# Mutating a nanobody against a cyclophilin TM1367-like protein

The target is a cyclophilin TM1367-like domain-containing protein from an unclassified Nitrososphaerota archaeon; the sequence here may be one domain of it. The site spans several strands, nearby loops and the C-terminal tail.

Target: MSAGSVSKVDLVLSLKGKALLNLELKRHLAPKTVGVIIRSLPLEGNAHMMGVSIAFMDTNLNAGGEKLRTQFKKGDVGFMASNSSICFFFEDVSAAKSMTLIGKITSNLDAVKEVKPGDIFSIIQAGT

Starting nanobody: QVQLVESGGGMVQPGGSLRLSCAASGFTLIKYVMSWVRRAPGKGPEWVSTIIGIRAITSYAESVEGRFTISRDNAKNTLYLQMNSLKPEDTALYYCAKYAVTKGGVGPGYWGQGTQVTVSS

Computed backbone of the complex, before any changes:
Amino acid sequence: MSAGSVSKVDLVLSLKGKALLNLELKRHLAPKTVGVIIRSLPLEGNAHMMGVSIAFMDTNLNAGGEKLRTQFKKGDVGFMASNSSICFFFEDVSAAKSMTLIGKITSNLDAVKEVKPGDIFSIIQAGT
Amino acid sequence: QVQLVESGGGMVQPGGSLRLSCAASGFTLIKYVMSWVRRAPGKGPEWVSTIIGIRAITSYAESVEGRFTISRDNAKNTLYLQMNSLKPEDTALYYCAKYAVTKGGVGPGYWGQGTQVTVSS
């Protein structure tokens, strides 16, 4: 029952303990995947770039694919079940592998575009 | 209910050291972004240091890097700021802050009353 439940979950995305962004997950997009993520907070993972269009973080989450798609827009956040990665899209992308759409970044993406070796993404609860 | 209580401030000579404490209740520190923020007389808030996540990833303002160390004791649910080599420009009211998503983005959503640090000869 979407009207009577919290569909939107606001979280904090950080790169290297800096670059704090609002990460908005939406339960209706991927209820099981979003549920697993929220129960596992705080999350930390090695940060990677795929070209200039996608950043991703490794996780140890155990979630299968959910309402898989290949088309993503700038700002989207996806989950790649095949390698348990959370993906952040900096451009509109037709992805080579299908992923679960789980939400979006609602603040300035430029703060996290330049991922370097050794960087850590963190996803943390937001206070109210 | 969320509470943050800062302590450990005081008067100190330039070059001295202080350790600030922030006792947190009503939430678990490790689950949130925690920061020290300071407010010098007549100025707006200035970010000092942040600690996040299980790995305790830390960051510092350029003005304090190398002199201040943020840490926490998860068992006591207490945040610390070790301040060494203090300078007169470090004089400020220091706040422990719990971050939230606000209208202006991510920033301090809750803070305590603060603890005064005064550095003078």

Everything said here about structures, contacts and binding comes from computational prediction rather than measurement. Numbering runs sequentially along each chain and follows no antibody scheme.

The target's strands present a hydrophobic patch of Val12, Leu20 and Ile124. Initially, the nanobody's CDR1 lies along the tail, CDR2 reaches target Glu44 and the Lys16–Gly17 loop, and CDR3 extends from the patch to the tail. Each trial is compared with the incumbent, the best design so far.

## Trial 1: Val106Asp

Val106Asp is strongly disfavored by the calculation. In CDR3, Val106 rests on target Val12, Leu20, Leu21 and Asn22; with aspartate, no reliable pose emerges. Burying a carboxylate against this largely nonpolar surface probably costs hydration with little in return.

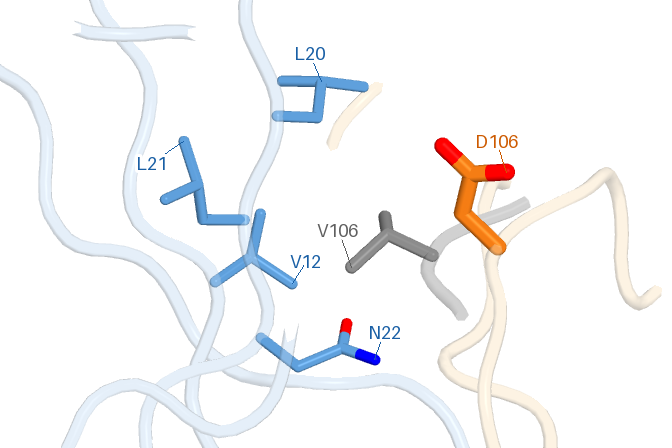
Val106Asp, with the old side chain gray, the new one orange, and target Val12, Leu20, Leu21 and Asn22 blue. Here and below, any dashes link polar atoms that lie close in one sampled model; the description keeps to bonds found in a majority of the models.

## Trial 2: Ile57Arg/Ala100Asp

With Ile57Arg/Ala100Asp, computed binding goes down sharply. Ile57 in CDR2 touches target Lys16 and Ile120, and Ala100 in CDR3 meets target Gly127; the mutant cannot be placed with confidence. Arginine might be repelled by the lysine, or aspartate poorly hydrated against the tail, but their effects cannot be separated.

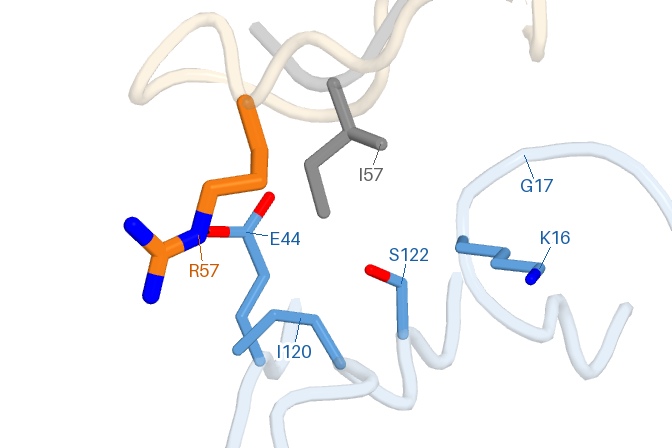
Ile57Arg near target Lys16, Glu44 and Ile120.

## Trial 3: Val33Met

Val33Met ranks far lower than the incumbent. Val33 in CDR1 sits against target Val12 and Ile124, whereas the methionine variant has no dependable binding mode. Both residues are hydrophobic, so the likely problem is fitting a longer chain where a compact, branched one sat.

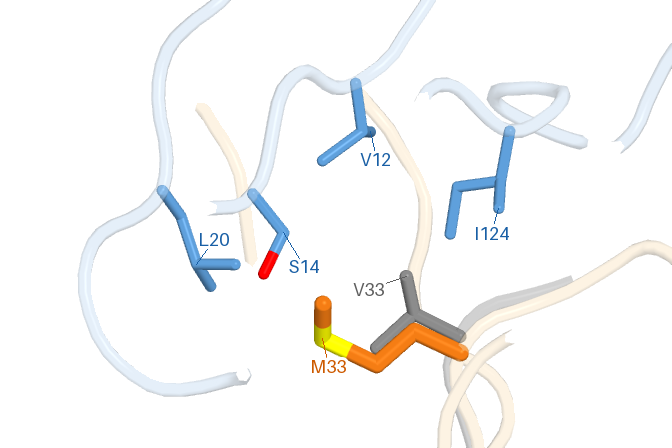
Val33Met with target Val12, Ser14, Leu20 and Ile124.

## Trial 4: Tyr32Met

Tyr32Met underperforms in silico. The CDR1 tyrosine lies along target Gln125, Ala126 and Gly127, and replacing it leaves the pose uncertain. In this design, a flexible methionine may substitute poorly for a flat ring against the tail.

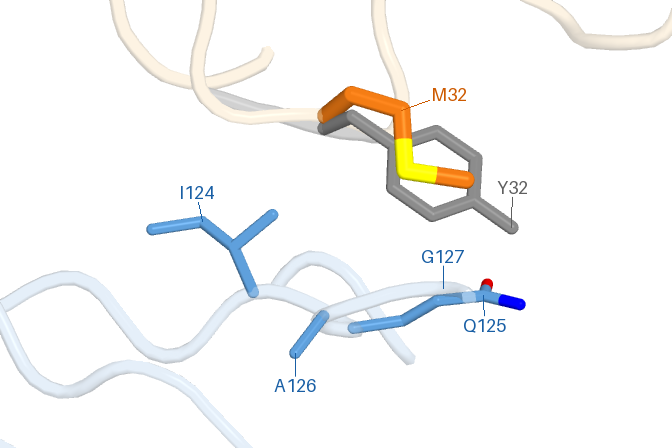
Tyr32Met beside target Ile124 through Gly127.

## Trial 5: Tyr32Leu

Tyr32Leu is predicted to weaken binding greatly. The ring that met target Gln125 through Gly127 is again removed, and no trustworthy contacts can be assigned to leucine. Together with methionine, this suggests that hydrophobicity alone is not enough beside the tail's polar backbone.

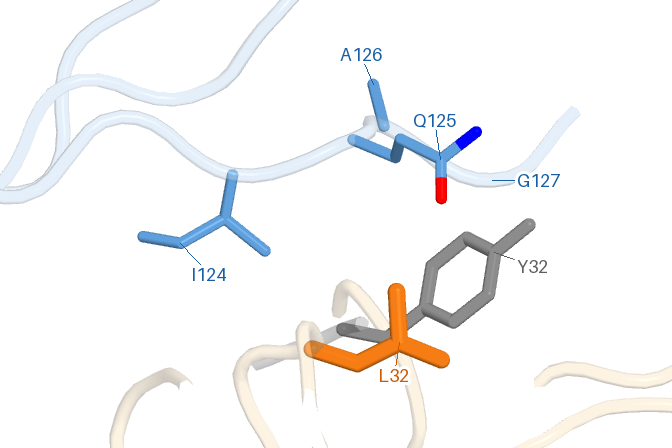
Tyr32Leu laid onto the earlier design's pose, beside target Ile124 through Gly127.

## Trial 6: Val101Ile

Val101Ile leaves computed binding about unchanged. Val101 in CDR3 contacts target Asp10, Asn22 and Ala126; isoleucine keeps the latter two. Extra hydrocarbon seems to offer nothing in this fairly polar corner, and valine stays.

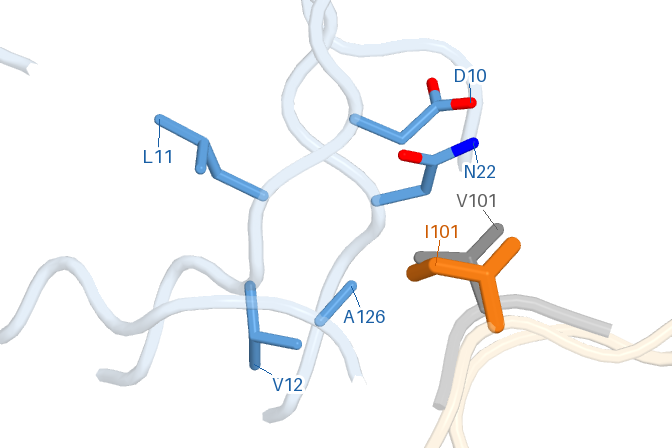
Val101Ile among target Asp10, Asn22 and Ala126.

## Trial 7: Ile57Leu

Ile57Leu ranks about level with the incumbent and is not adopted. Leucine keeps the contact with target Ile120 but loses that with Lys16. The position apparently tolerates different branching in an aliphatic side chain of the same size.

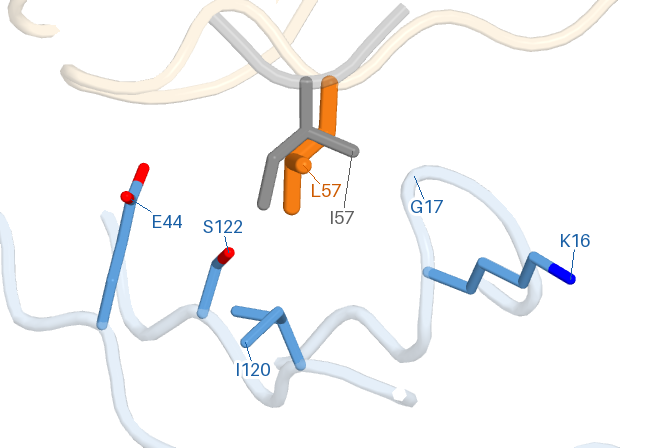
Ile57Leu with target Lys16, Glu44 and Ile120.

## Trial 8: Ser59Tyr/Tyr99Ala

The calculation heavily disfavors Ser59Tyr/Tyr99Ala. Ser59 in CDR2 hydrogen-bonds to the backbone of target Gly17 and touches Lys18, while Tyr99 in CDR3 covers target Leu20. The mutant finds no convincing pose. Crowding at the loop or loss of the ring over the leucine could each be responsible.

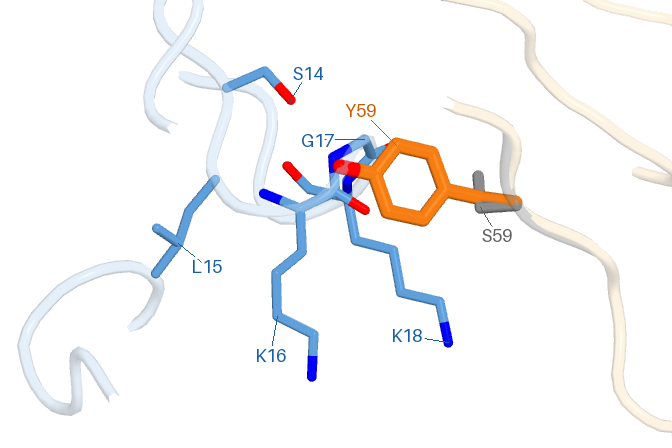
Ser59Tyr superposed on the earlier design's pose, near target Lys16, Gly17 and Lys18.

## Trial 9: Ile54Lys/Pro108Tyr

Ile54Lys/Pro108Tyr ranks lower. Ile54 in CDR2 leans on target Pro42 and bonds through its backbone to Glu44; Pro108 in CDR3 has no persistent target contact. The new contacts are unresolved. Lysine may suit the target's nonpolar proline ring less well, or losing the nanobody's own proline may change CDR3's shape.

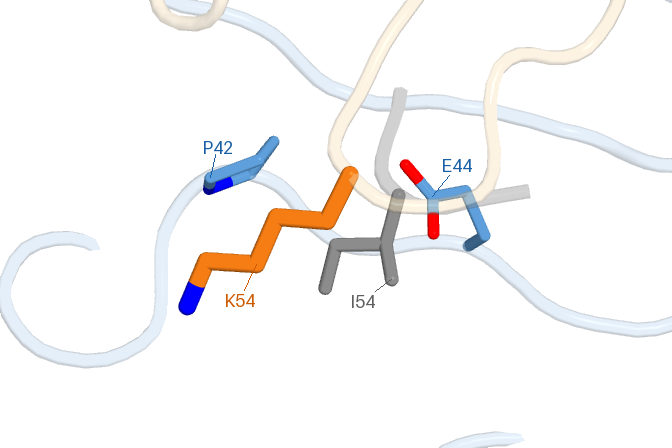
Ile54Lys next to target Pro42 and Glu44.

## Trial 10: Lys31Ser/Arg55Val

Computed binding drops steeply with Lys31Ser/Arg55Val. Lys31 in CDR1 lies against target Gln125, their backbones hydrogen-bonded, and Arg55 in CDR2 makes a salt bridge and a backbone hydrogen bond to target Glu44. The mutant's placement is unreliable. Valine cannot form the salt bridge, a plausible cause, although the serine may also contribute.

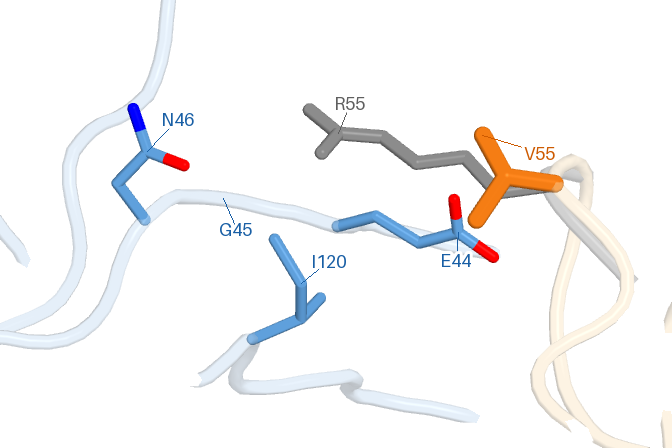
Arg55Val with target Glu44, Gly45, Asn46 and Ile120.

## Trial 11: Ile57Phe/Ser59Ala

Ile57Phe/Ser59Ala is predicted to weaken binding, so the starting design remains the incumbent. Alanine lacks the hydroxyl that bonded to target Gly17, and phenylalanine may be too bulky where isoleucine met Lys16 and Ile120. Without a well-defined pose, either explanation remains open.

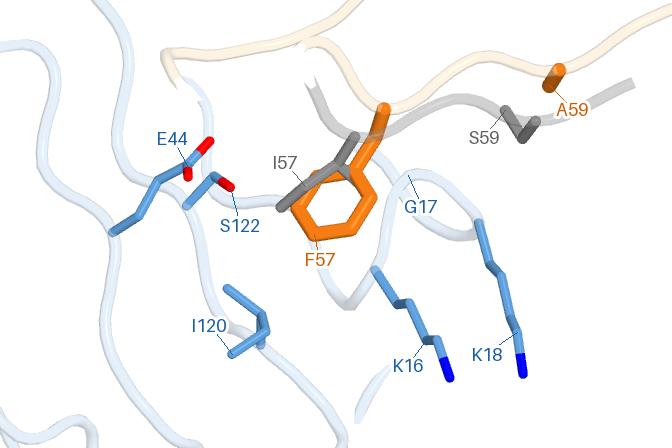
Ile57Phe/Ser59Ala near target Lys16, Gly17, Lys18 and Ile120.

## Trial 12: Ala100Val/Val101Asn

Ala100Val/Val101Asn outperforms the incumbent in silico and replaces it. Val100 touches target Gly127 as alanine did. Asn101 keeps valine's contact with target Ala126, gives up those with Asp10 and Asn22, and hydrogen-bonds to the backbones of Leu11 and Gly127; its own backbone also bonds to Gly127. An amide satisfying exposed backbone groups is an attractive explanation, though Val100 may share the credit.

Elsewhere, nanobody Val33, Trp47 and Ile57 gain contacts with target Leu20, Lys18 and Glu44, respectively. The hydrogen bonds from nanobody Lys31 to target Gln125 and from Tyr110 to target Thr128 are lost.

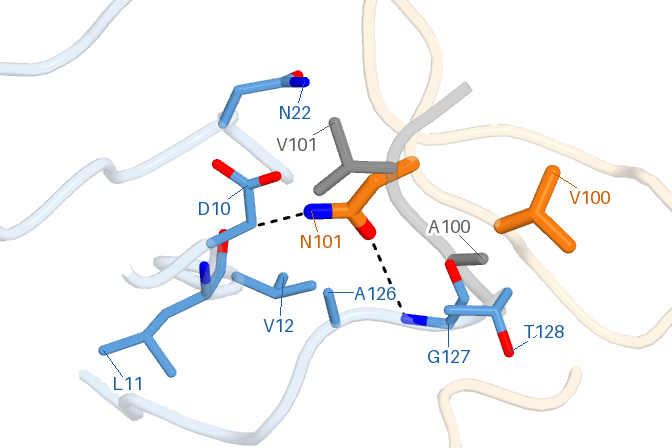
Ala100Val/Val101Asn with target Leu11, Asn22, Ala126 and Gly127.

## Trial 13: Tyr32Asn

With Tyr32Asn, computed binding goes up, and the mutation is carried forward. By now Tyr32 contacts only target Gly127, and asparagine merely grazes Ile124 and Ala126. Nanobody Lys98, however, gains a hydrogen bond to the backbone of target Ala126. Asn101 trades its Ala126 contact for one with target Asp10 and a hydrogen bond to Asn22, while the recent Trp47 and Ile57 contacts disappear.

The benefit therefore looks indirect: a small polar residue may let the tail settle against CDR3. Methionine and leucine were tried before CDR3 changed, so the contrast could reflect context as well as chemistry.

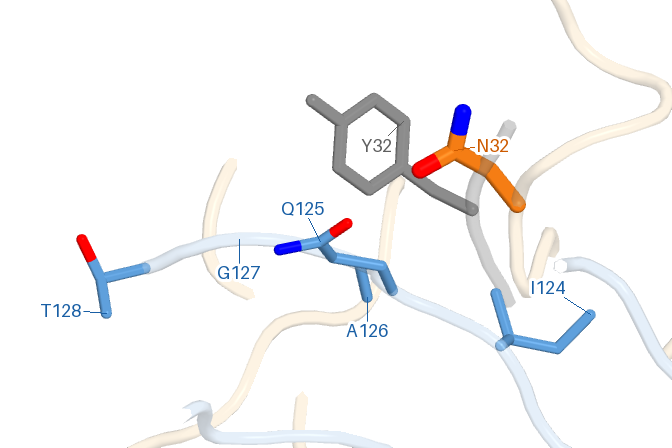
Tyr32Asn beside target Ile124 through Thr128.

## Trial 14: Val106His

Val106His underperforms by a wide margin in silico. Valine still sits on target Val12, Leu20, Leu21 and Asn22 in the incumbent, and histidine yields no credible pose. Taken with aspartate, this suggests a spot suited to a compact nonpolar side chain.

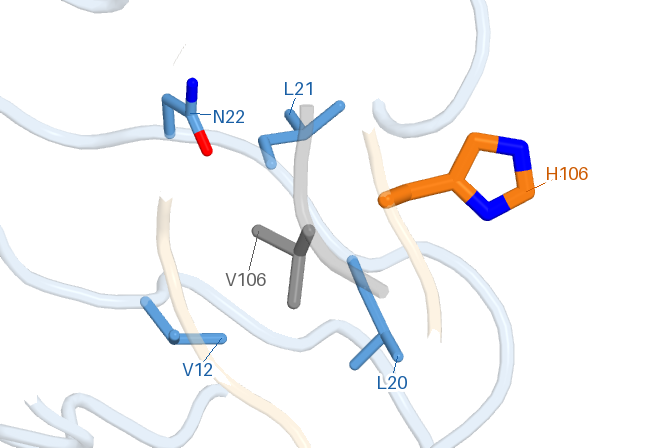
Val106His laid onto the earlier design's pose, with target Val12, Leu20, Leu21 and Asn22.

## Trial 15: Ile52Leu/Tyr99Phe

Ile52Leu/Tyr99Phe is favored by the calculation and becomes the incumbent. Leu52 in CDR2 retains isoleucine's contact with target Ile124 and adds Ser14. Phe99 covers target Leu20 as tyrosine did, and framework Trp47 regains target Lys18. Leucine may fit the strand surface better, and the tyrosine hydroxyl seems dispensable, but neither mutation is tested alone.

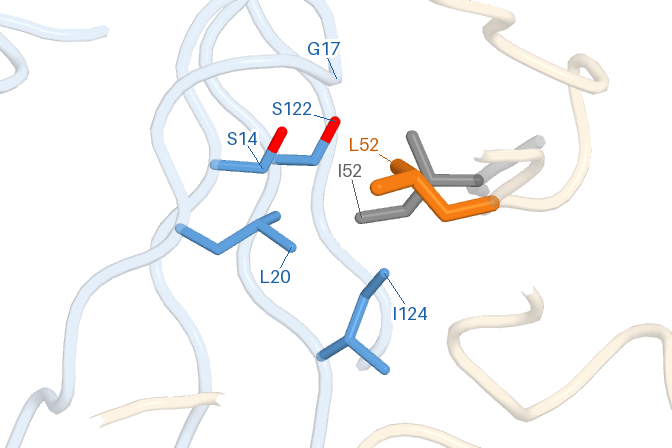
Ile52Leu with target Ser14, Leu20 and Ile124.

## The resulting design: Tyr32Asn/Ile52Leu/Tyr99Phe/Ala100Val/Val101Asn

This incumbent is the best design overall. It ranks far higher than the start, and its interface is predicted with confidence.

Final nanobody: QVQLVESGGGMVQPGGSLRLSCAASGFTLIKNVMSWVRRAPGKGPEWVSTILGIRAITSYAESVEGRFTISRDNAKNTLYLQMNSLKPEDTALYYCAKFVNTKGGVGPGYWGQGTQVTVSS

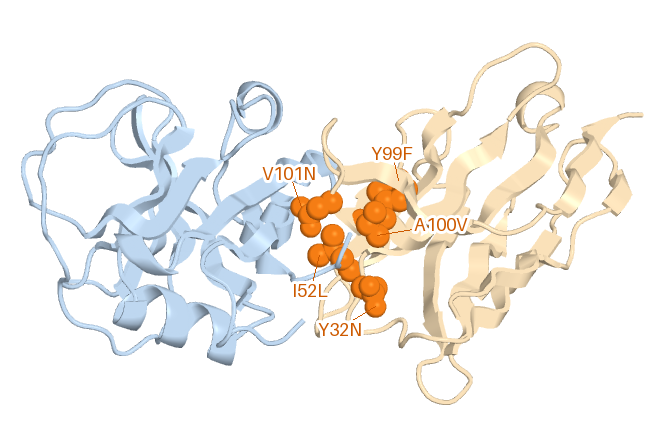
The final complex, with the target pale blue, the nanobody pale orange and the mutated side chains as orange spheres.

## What this target wants from a binder

The predictions favor close-fitting nonpolar side chains over the strands: Val106 on target Val12 and Leu20, Val33 and Leu52 on target Ile124, and an aromatic ring at position 99 on target Leu20. At the edge, Ile54 meets target Pro42, and either isoleucine or leucine at 57 serves against target Ile120.

Around that core, the favored design makes polar contacts, many to backbone. Asn101 links target Leu11, Asn22 and Gly127, with Val100 alongside on the tail. Lys98 bonds to target Ala126, Ser59 to target Gly17, and Arg55 pairs with target Glu44. With this CDR3, asparagine is preferred to tyrosine at 32.

The clearest things to avoid, by prediction, are charged or bulky polar residues at 106, a longer chain at 33 and, at least with the starting CDR3, methionine or leucine at 32. Paired mutations argue more tentatively against adding charge at 54, 57 or 100, placing aromatics at 57 or 59, and giving up the Arg55 salt bridge, the Ser59 hydroxyl or the ring at 99.